Our target is the ribonuclease VapC from Actinomycetes.

Its sequence is: MTYLLDTNVLSETRKRNADPGVREWMSGTPLTAVHLSALTIGEVGRGITKVRTRGDGRQADVFAEWLDNVVETYADRIAPVTVDVARAWADQDLATRGSAVDQLIAATAKVHGWTVITRNTKDFEHTGVAVINPFTG

The starting nanobody, numbered sequentially rather than by an antibody scheme, is: DVQLVESGGGLVQPGGSLRLSCAASESIFSGNVMAWYRQGPGEQRELVAVITSRGITLYADSVKGRFTISRDNAKNMVYLLMSNLRPEDTAVYYCNRWDPSPWGQGTQVTVSS

Folding the sequences together gives this model.
């Protein structure tokens, strides 16, 4: 089985008191089966920009190096937004909830036949993709 | 096949100090943000401190001002100098990269009269 993490799951792995279910799922899952969207890299990077803009350059630098480590770790398992993904997004049911980024993550999973790992399963309703919520809390 | 070895724990009185050491394999250590975690009795493992490859540090609020994380990039070593120790610091301490690989055995720190 092949998986696509949403942004919240990836960010949870960085937290001081990460959810035990997320921690266990990540520990028990082969890294080679786990993918990220390029959009998730962008969303995390935007969060780092917000931290830096608020004047917390020290924290922003630490998170930036962490993100660099993530990009290096995932390498070729970071999926781009292709024309096929954009077309799959255009075909989604208009009742689909979530942000445009969430919708594009679902479209990415649809194109590849991947399962989305997310806390917010309602945001992926009506997308037609398989979803797993690893959170226990 | 041993990738992480924590050491330096022990029994110490409140107000005391300890220095923990972590030997990491090159693949875990090089270029990565390194961290110390701890797990107290009946608690979940929590992040204590992180240090970037360039030496930039962040600390949990509960240990800020008392603990110092450092690294020796030439030796693939991470250290945690713990000062003014309190009973609530009692835990098994683990090092790892901040995007964790498999855990080592940890080192026990017990702060008790």
């Amino acid at each position: 089985m092949t998986y696509l993490l949403d942004t919240n799951v990836l960010s949870e792995t960085r937290k001081r008191n990460a959810d035990p279910g997320v921690r266990e799922w990540m520990s028990g899952t082969p890294l080679t089966a786990v993918h990220l969207s390029a959009l998730t890299i962008g969303e995390v990077g935007r969060g780092i920009t917000k931290v830096r803009t608020r004047g917390d350059g020290r924290q922003a630098d630490v998170f930036a190096e962490w993100l660099d480590n993530v990009v290096e770790t995932y390498a070729d398992r970071i999926a781009p937004v292709t024309v096929d993904v954009a077309r799959a997004w255009a075909d989604q049911d208009l009742a689909t909830r979530g942000s445009a980024v969430d919708q594009l993550i679902a479209a990415t999973a649809k194109v590849h036949g991947w399962t989305v790992i997310t806390r917010n399963t309602k945001d992926f309703e009506h997308t037609g993709v398989a979803v797993i919520n690893p959170f226990t809390g | 096949d041993v990738q992480l070895v924590e050491s330096g724990g022990g029994l110490v009185q409140p107000g005391g100090s300890l220095r923990l050491s972590c030997a990491a394999s090159e693949s875990i250590f090089s270029g990565n943000v390194m961290a110390w975690y701890r797990q107290g009795p009946g608690e979940q493992r929590e992040l204590v401190a992180v240090i970037t490859s360039r030496g930039i540090t962040l600390y949990a609020d509960s240990v800020k001002g008392r603990f110092t994380i450092s690294r020796d990039n030439a030796k693939n070593m991470v250290y945690l100098l713990m000062s003014n120790l309190r009973p609530e610091d009692t835990a098994v301490y683990y090092c790892n990269r901040w995007d964790p690989s498999p855990w080592g055995q940890g080192t026990q720190v017990t702060v008790s009269s």

Nothing here is measured; every structure and every effect on binding is a computational prediction.

We begin with N to D at position 32, in the binder's CDR1. This mutant should bind the target far less tightly than the starting design. N32 rests against the target's N69, and with aspartate there the complex can no longer be modelled reliably. The two side chains are nearly the same shape, so we might suspect the negative charge, especially with the target's E65 nearby. The starting design remains our best so far, the incumbent.

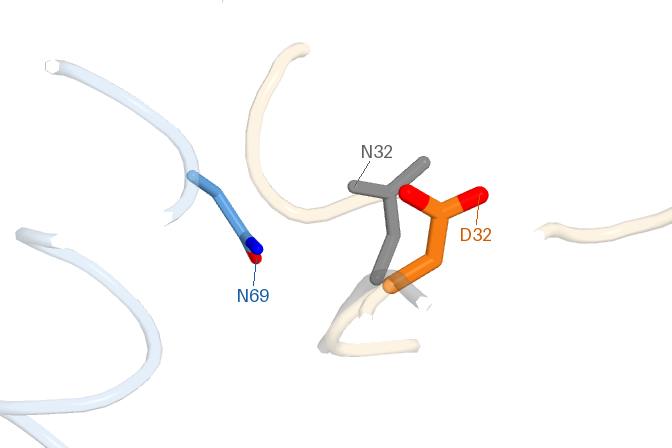
N to D at position 32 is laid onto the starting pose beside the target's N69, with the old side chain gray, the new one orange and target residues blue. Here and below, any dashes link polar atoms that lie close in one sampled model; a bond that most other predictions lack is treated as absent in the text.

S to Y at position 101, in CDR3, shifts predicted binding favorably when placed in the incumbent. Neither side chain makes steady contact with the target, but the neighbors in the loop gain: D99 forms a hydrogen bond to the target's T73, and P100 settles against its M26. The tyrosine may work indirectly, by changing how the loop sits. We carry Y101 forward.

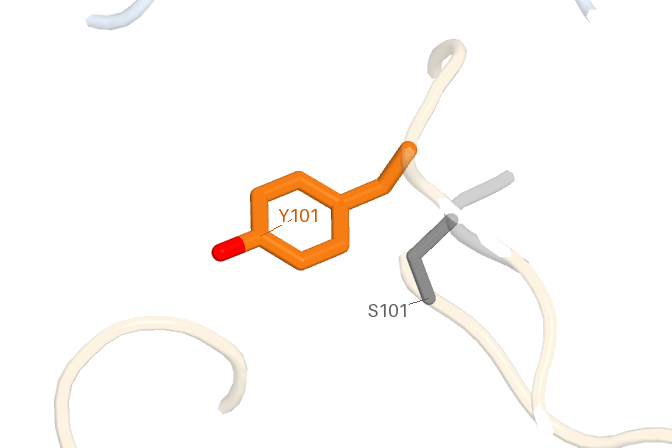
S to Y at position 101 is shown with no target residue close enough to draw.

The mutant with L to F at position 58 and Y to N at position 59, both in CDR2, shows much poorer predicted binding. The binder's L58 lies against the target's V62, while its Y59 only grazes the target's R16. With both replaced, no dependable binding mode emerges. A rigid ring may not fit where leucine does, or the tyrosine may support the binder's own structure; this pair cannot tell us which. We keep neither.

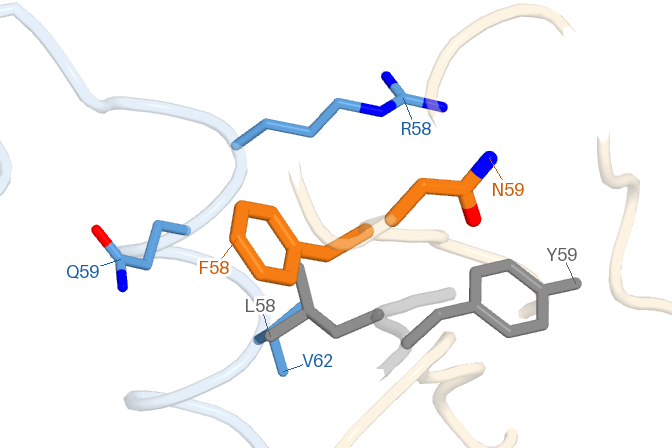
L to F at position 58 and Y to N at position 59 appear with the target's R58, Q59 and V62.

Introduced into CDR3, D to F at position 99 improves the predicted affinity. The aspartate's hydrogen bond to the target's T73 gives way to a ring nestled against both V70 and T73. The binder's P100 also reaches the target's T13, and its L58 reaches the target's R58. Valine and the methyl group of threonine offer a nonpolar surface, and covering it is probably worth more than the lost bond. F99 joins the incumbent.

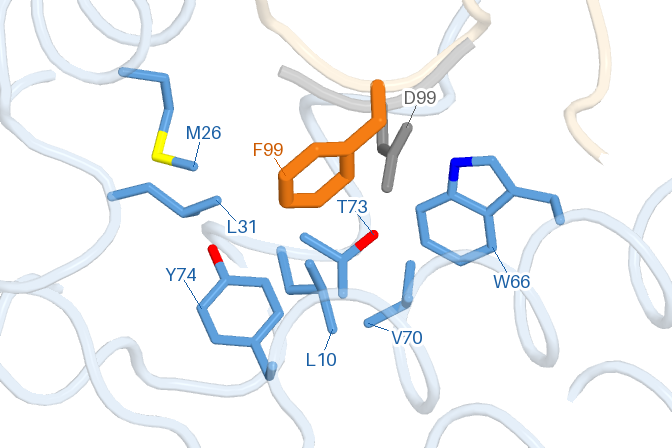
D to F at position 99 is shown among the target's M26, W66, V70, T73 and Y74.

Now take S to H at position 53, in CDR2, with P to N at position 100, in CDR3. This mutant should bind far more weakly than the incumbent. S53 hydrogen-bonds to the target's E65 through both backbone and side chain, and histidine keeps only the backbone bond. P100 touches the target's T13 and M26, and asparagine keeps only M26. The binder's Y37 also loses the target's R23, and new contacts from its T52 and R54 to E65 evidently do not compensate. Losing the hydroxyl or the proline's stiffness could be responsible, and both mutations are dropped.

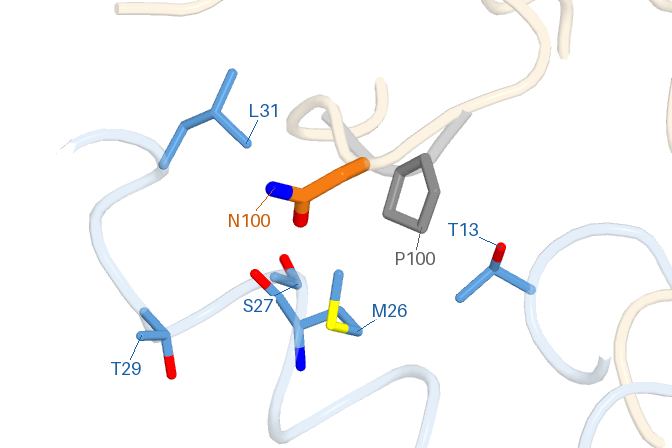
P to N at position 100 appears with the target's T13, M26 and S27.

Placed together in the incumbent, V to P at position 33, in CDR1, and S to A at position 53 shift predicted binding sharply for the worse. V33 leans on the target's E65 and makes a backbone hydrogen bond to its N69, while S53 bonds to E65. The mutant yields no trustworthy complex, so we reason from chemistry. Proline has no backbone NH to donate and alanine has no hydroxyl, so either could weaken the hold on this helix. The incumbent stays.

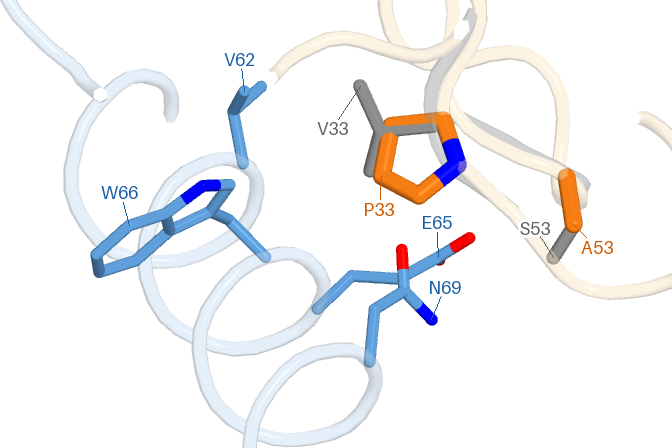
V to P at position 33 and S to A at position 53 are laid onto the incumbent's pose near the target's E65 and N69.

The mutant with L to Y at position 58 shows much poorer predicted binding. The leucine sits against the target's R58, Q59 and V62, and with tyrosine the binder finds no convincing placement. Recall that phenylalanine here also came with a large loss, though in company. This mutation stands alone, and it suggests that the site suits a branched aliphatic side chain better than a broad ring. We keep leucine.

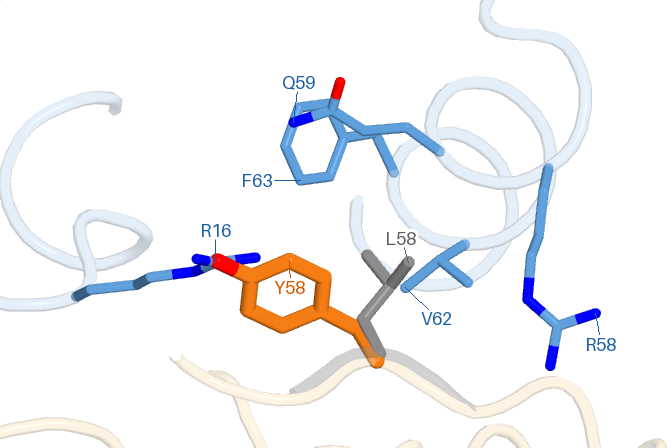
L to Y at position 58 is laid onto the incumbent's pose among the target's R16, R58, Q59, V62 and F63.

Introduced on its own, V to T at position 33 compromises the predicted affinity. Threonine keeps the backbone bond to the target's N69 and trades valine's snug contact with E65 for hydrogen bonds to it. The binder's N32 also gains a bond to N69. So we have more hydrogen bonding and a lower ranking. Perhaps a hydroxyl pays more to shed water here than it earns back, making the methyl group the better choice. Valine stays.

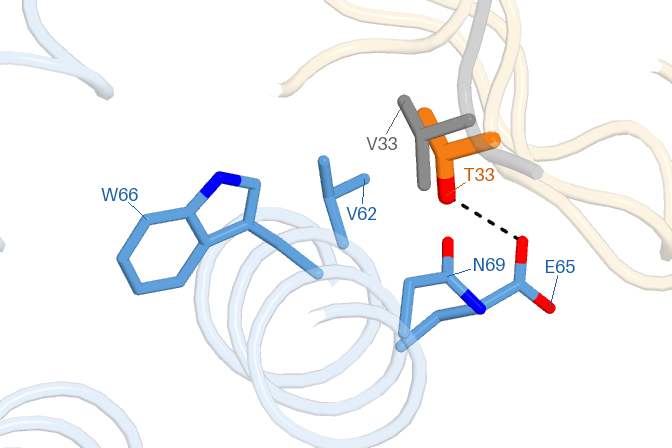
V to T at position 33 is shown with the target's V62, E65, W66 and N69.

With W to K at position 98, in CDR3, the mutant should bind far less tightly than the incumbent. Look at what the tryptophan does: it fits against the target's R14, V62, F63 and W66, hydrogen-bonds to the backbone of R14, and bonds to W66 through its own backbone. With lysine, no credible complex is found. A slim, charged chain probably cannot fill this largely nonpolar pocket, and it would bring a positive charge close to R14. We set it aside.

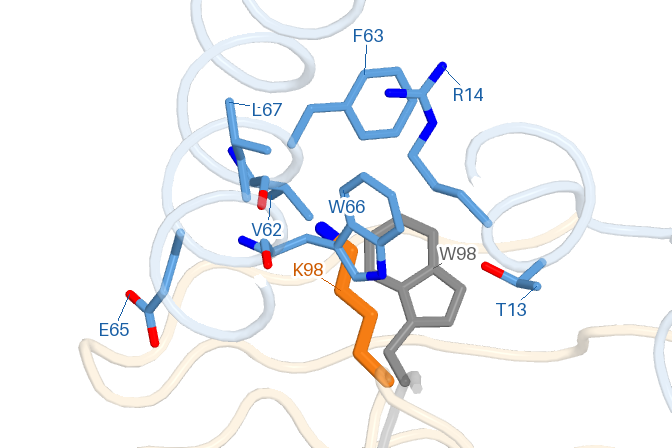
W to K at position 98 is laid onto the incumbent's pose among the target's R14, V62, F63 and W66.

V to L at position 33 and F to D at position 99, when placed in the incumbent, shift predicted binding very unfavorably. Leucine preserves valine's contacts and adds the target's W66, but aspartate only skims W66, V70, T73 and Y74. The binder's N32 and R97 gain hydrogen bonds, while its L58 loses the target's R58 and Q59, and its W98 loses the bond to W66. Since this undoes our earlier gain at position 99, the missing ring is a likely contributor, though leucine's share is unknown. Neither is kept.

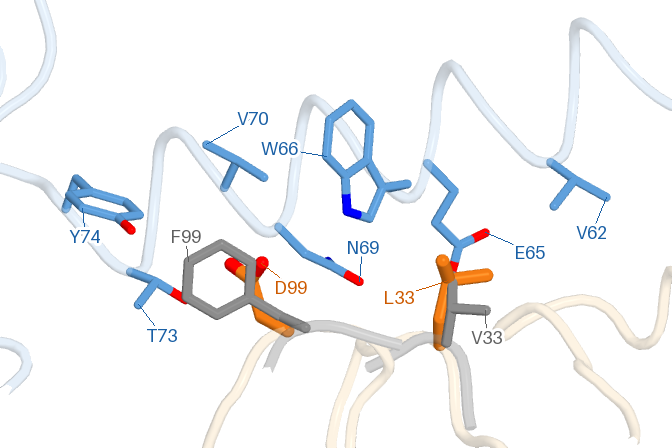
V to L at position 33 and F to D at position 99 appear with the target's E65, W66, N69, V70, T73 and Y74.

The mutant with T to Y at position 57, in CDR2, and W to Y at position 98 shows better predicted binding. Y57 keeps the backbone bond to the target's R58 and replaces threonine's side-chain bond with close contact, a natural arrangement for a ring beside arginine. Y98 retains the pocket contacts and the bond to the backbone of R14, though not the bond to W66. Like tryptophan, tyrosine offers a ring with a hydrogen-bond donor. Elsewhere, the binder's N32 bonds to N69, V50 meets V62 and F99 meets M26, while I56 loses R58 and V62, and L58 loses R58. We cannot divide the credit, and both tyrosines go forward.

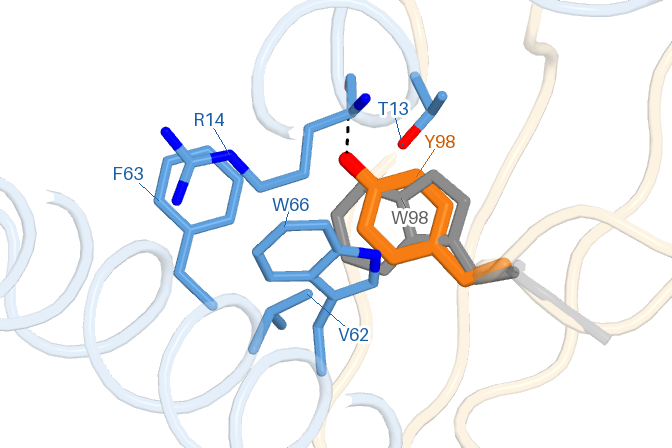
W to Y at position 98 is shown with the target's T13, R14, V62, F63 and W66.

Introduced together, T to E at position 52, in CDR2, and Y to R at position 101 severely compromise the predicted affinity. T52 sits against the target's V62 and E65, and Y101 by now makes a backbone bond to its S27. The mutant cannot be placed with any certainty. Glutamate close to the target's D61 and E65 would plausibly be repelled, but we have also removed a tyrosine that helped earlier. The incumbent holds.

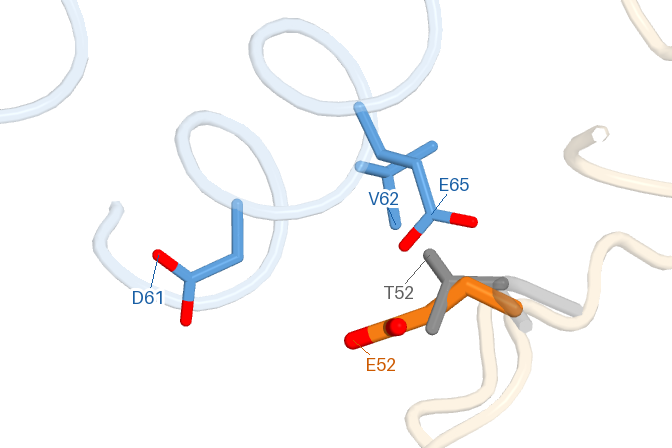
T to E at position 52 is laid onto the incumbent's pose beside the target's D61, V62 and E65.

With G to N at position 31, in CDR1, the mutant should bind about as well as the incumbent. Both residues reach the target's N69 through the backbone, and the added side chain finds no partner, which presumably explains why so little changes. We stay with glycine.

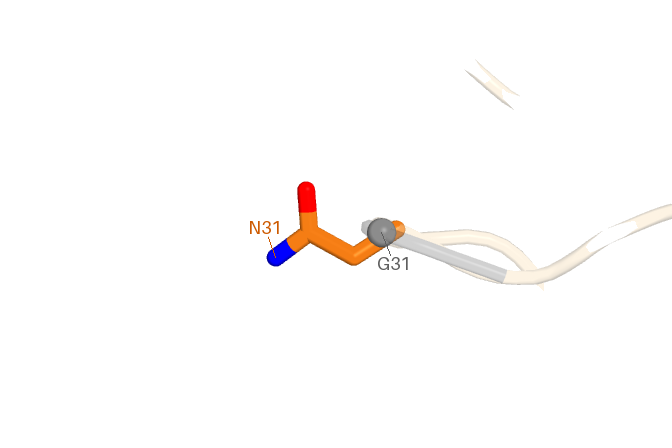
G to N at position 31 is shown with no target residue near enough to draw.

R to N at position 97, in CDR3, shifts predicted binding strongly for the worse when placed in the incumbent. The arginine merely brushes the target's T73, yet asparagine leaves us without a reliable complex. The contacts do not explain this; length or positive charge may matter to the shape of the loop. We discard the mutation.

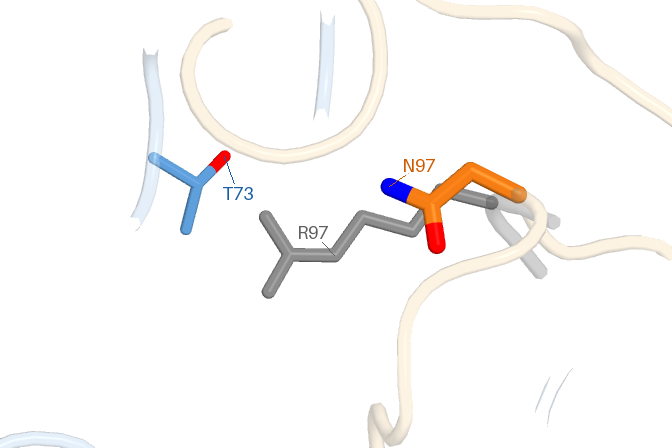
R to N at position 97 appears beside the target's T73.

The mutant with N to H at position 32 and R to K at position 97 shows better predicted binding. Histidine still rests against the target's N69, without asparagine's hydrogen bond, and brings no negative charge as aspartate did. Lysine remains long and positive, and only grazes the target's R23. The gains appear elsewhere: the binder's E46 forms a salt bridge with the target's R16, its L58 regains R58, and its Y98 makes the backbone bond to W66, although F99 loses M26. This looks like a resettling of the interface that we cannot assign to either mutation. We keep both.

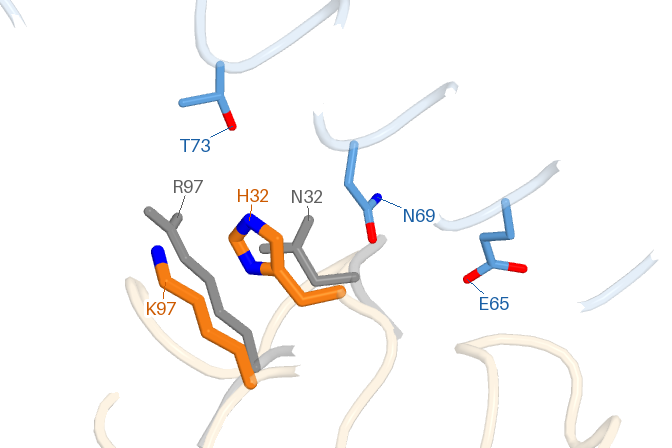
N to H at position 32 and R to K at position 97 appear with the target's E65, N69 and T73.

That gives us our best design overall, predicted to bind far better than the start through a confidently modelled interface. It carries H32, Y57, K97, Y98, F99 and Y101.

Its sequence is: DVQLVESGGGLVQPGGSLRLSCAASESIFSGHVMAWYRQGPGEQRELVAVITSRGIYLYADSVKGRFTISRDNAKNMVYLLMSNLRPEDTAVYYCNKYFPYPWGQGTQVTVSS

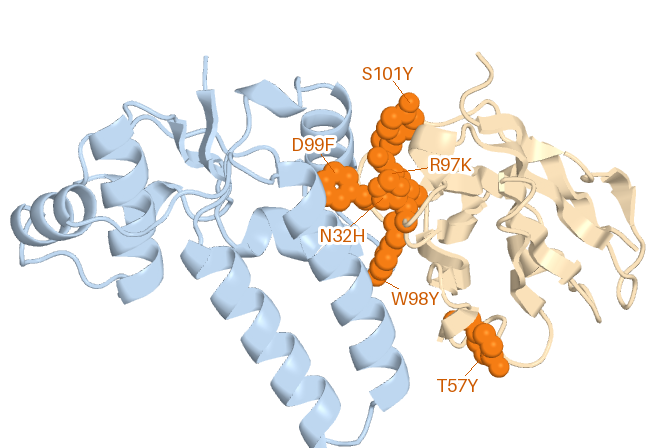
The whole final complex has the target in pale blue, the binder in pale orange, and the side chains that differ from the start as orange spheres.

So what does this target want? The predictions favor aromatic residues in the binder's CDR3: a ring with a hydrogen-bond donor at 98, between the target's R14 and W66, and phenylalanine at 99, over its V70, T73 and Y74. Proline at 100 covers its T13 and M26, while tyrosine at 101 and a long, positive side chain at 97 seem to help indirectly.

Along the target's helix from R58 to N69, the best design uses histidine at binder position 32, valine at 33, threonine at 52, a serine hydroxyl at 53, tyrosine at 57 and leucine at 58, with backbone bonds from 31, 33, 53 and 57. The binder's framework contributes too, with E46 and L47 engaging the target's R16, and Y37 and W103 its R23.

The predictions argue against aspartate at 32 or 99, threonine at 33, tyrosine at 58, asparagine at 97 and lysine at 98. Glutamate at 52, proline at 33 and replacements at 53 or 100 also look risky, though we see them only in pairs. And where the target offers nonpolar surface, the predictions tend to favor covering it closely over adding a hydrogen bond.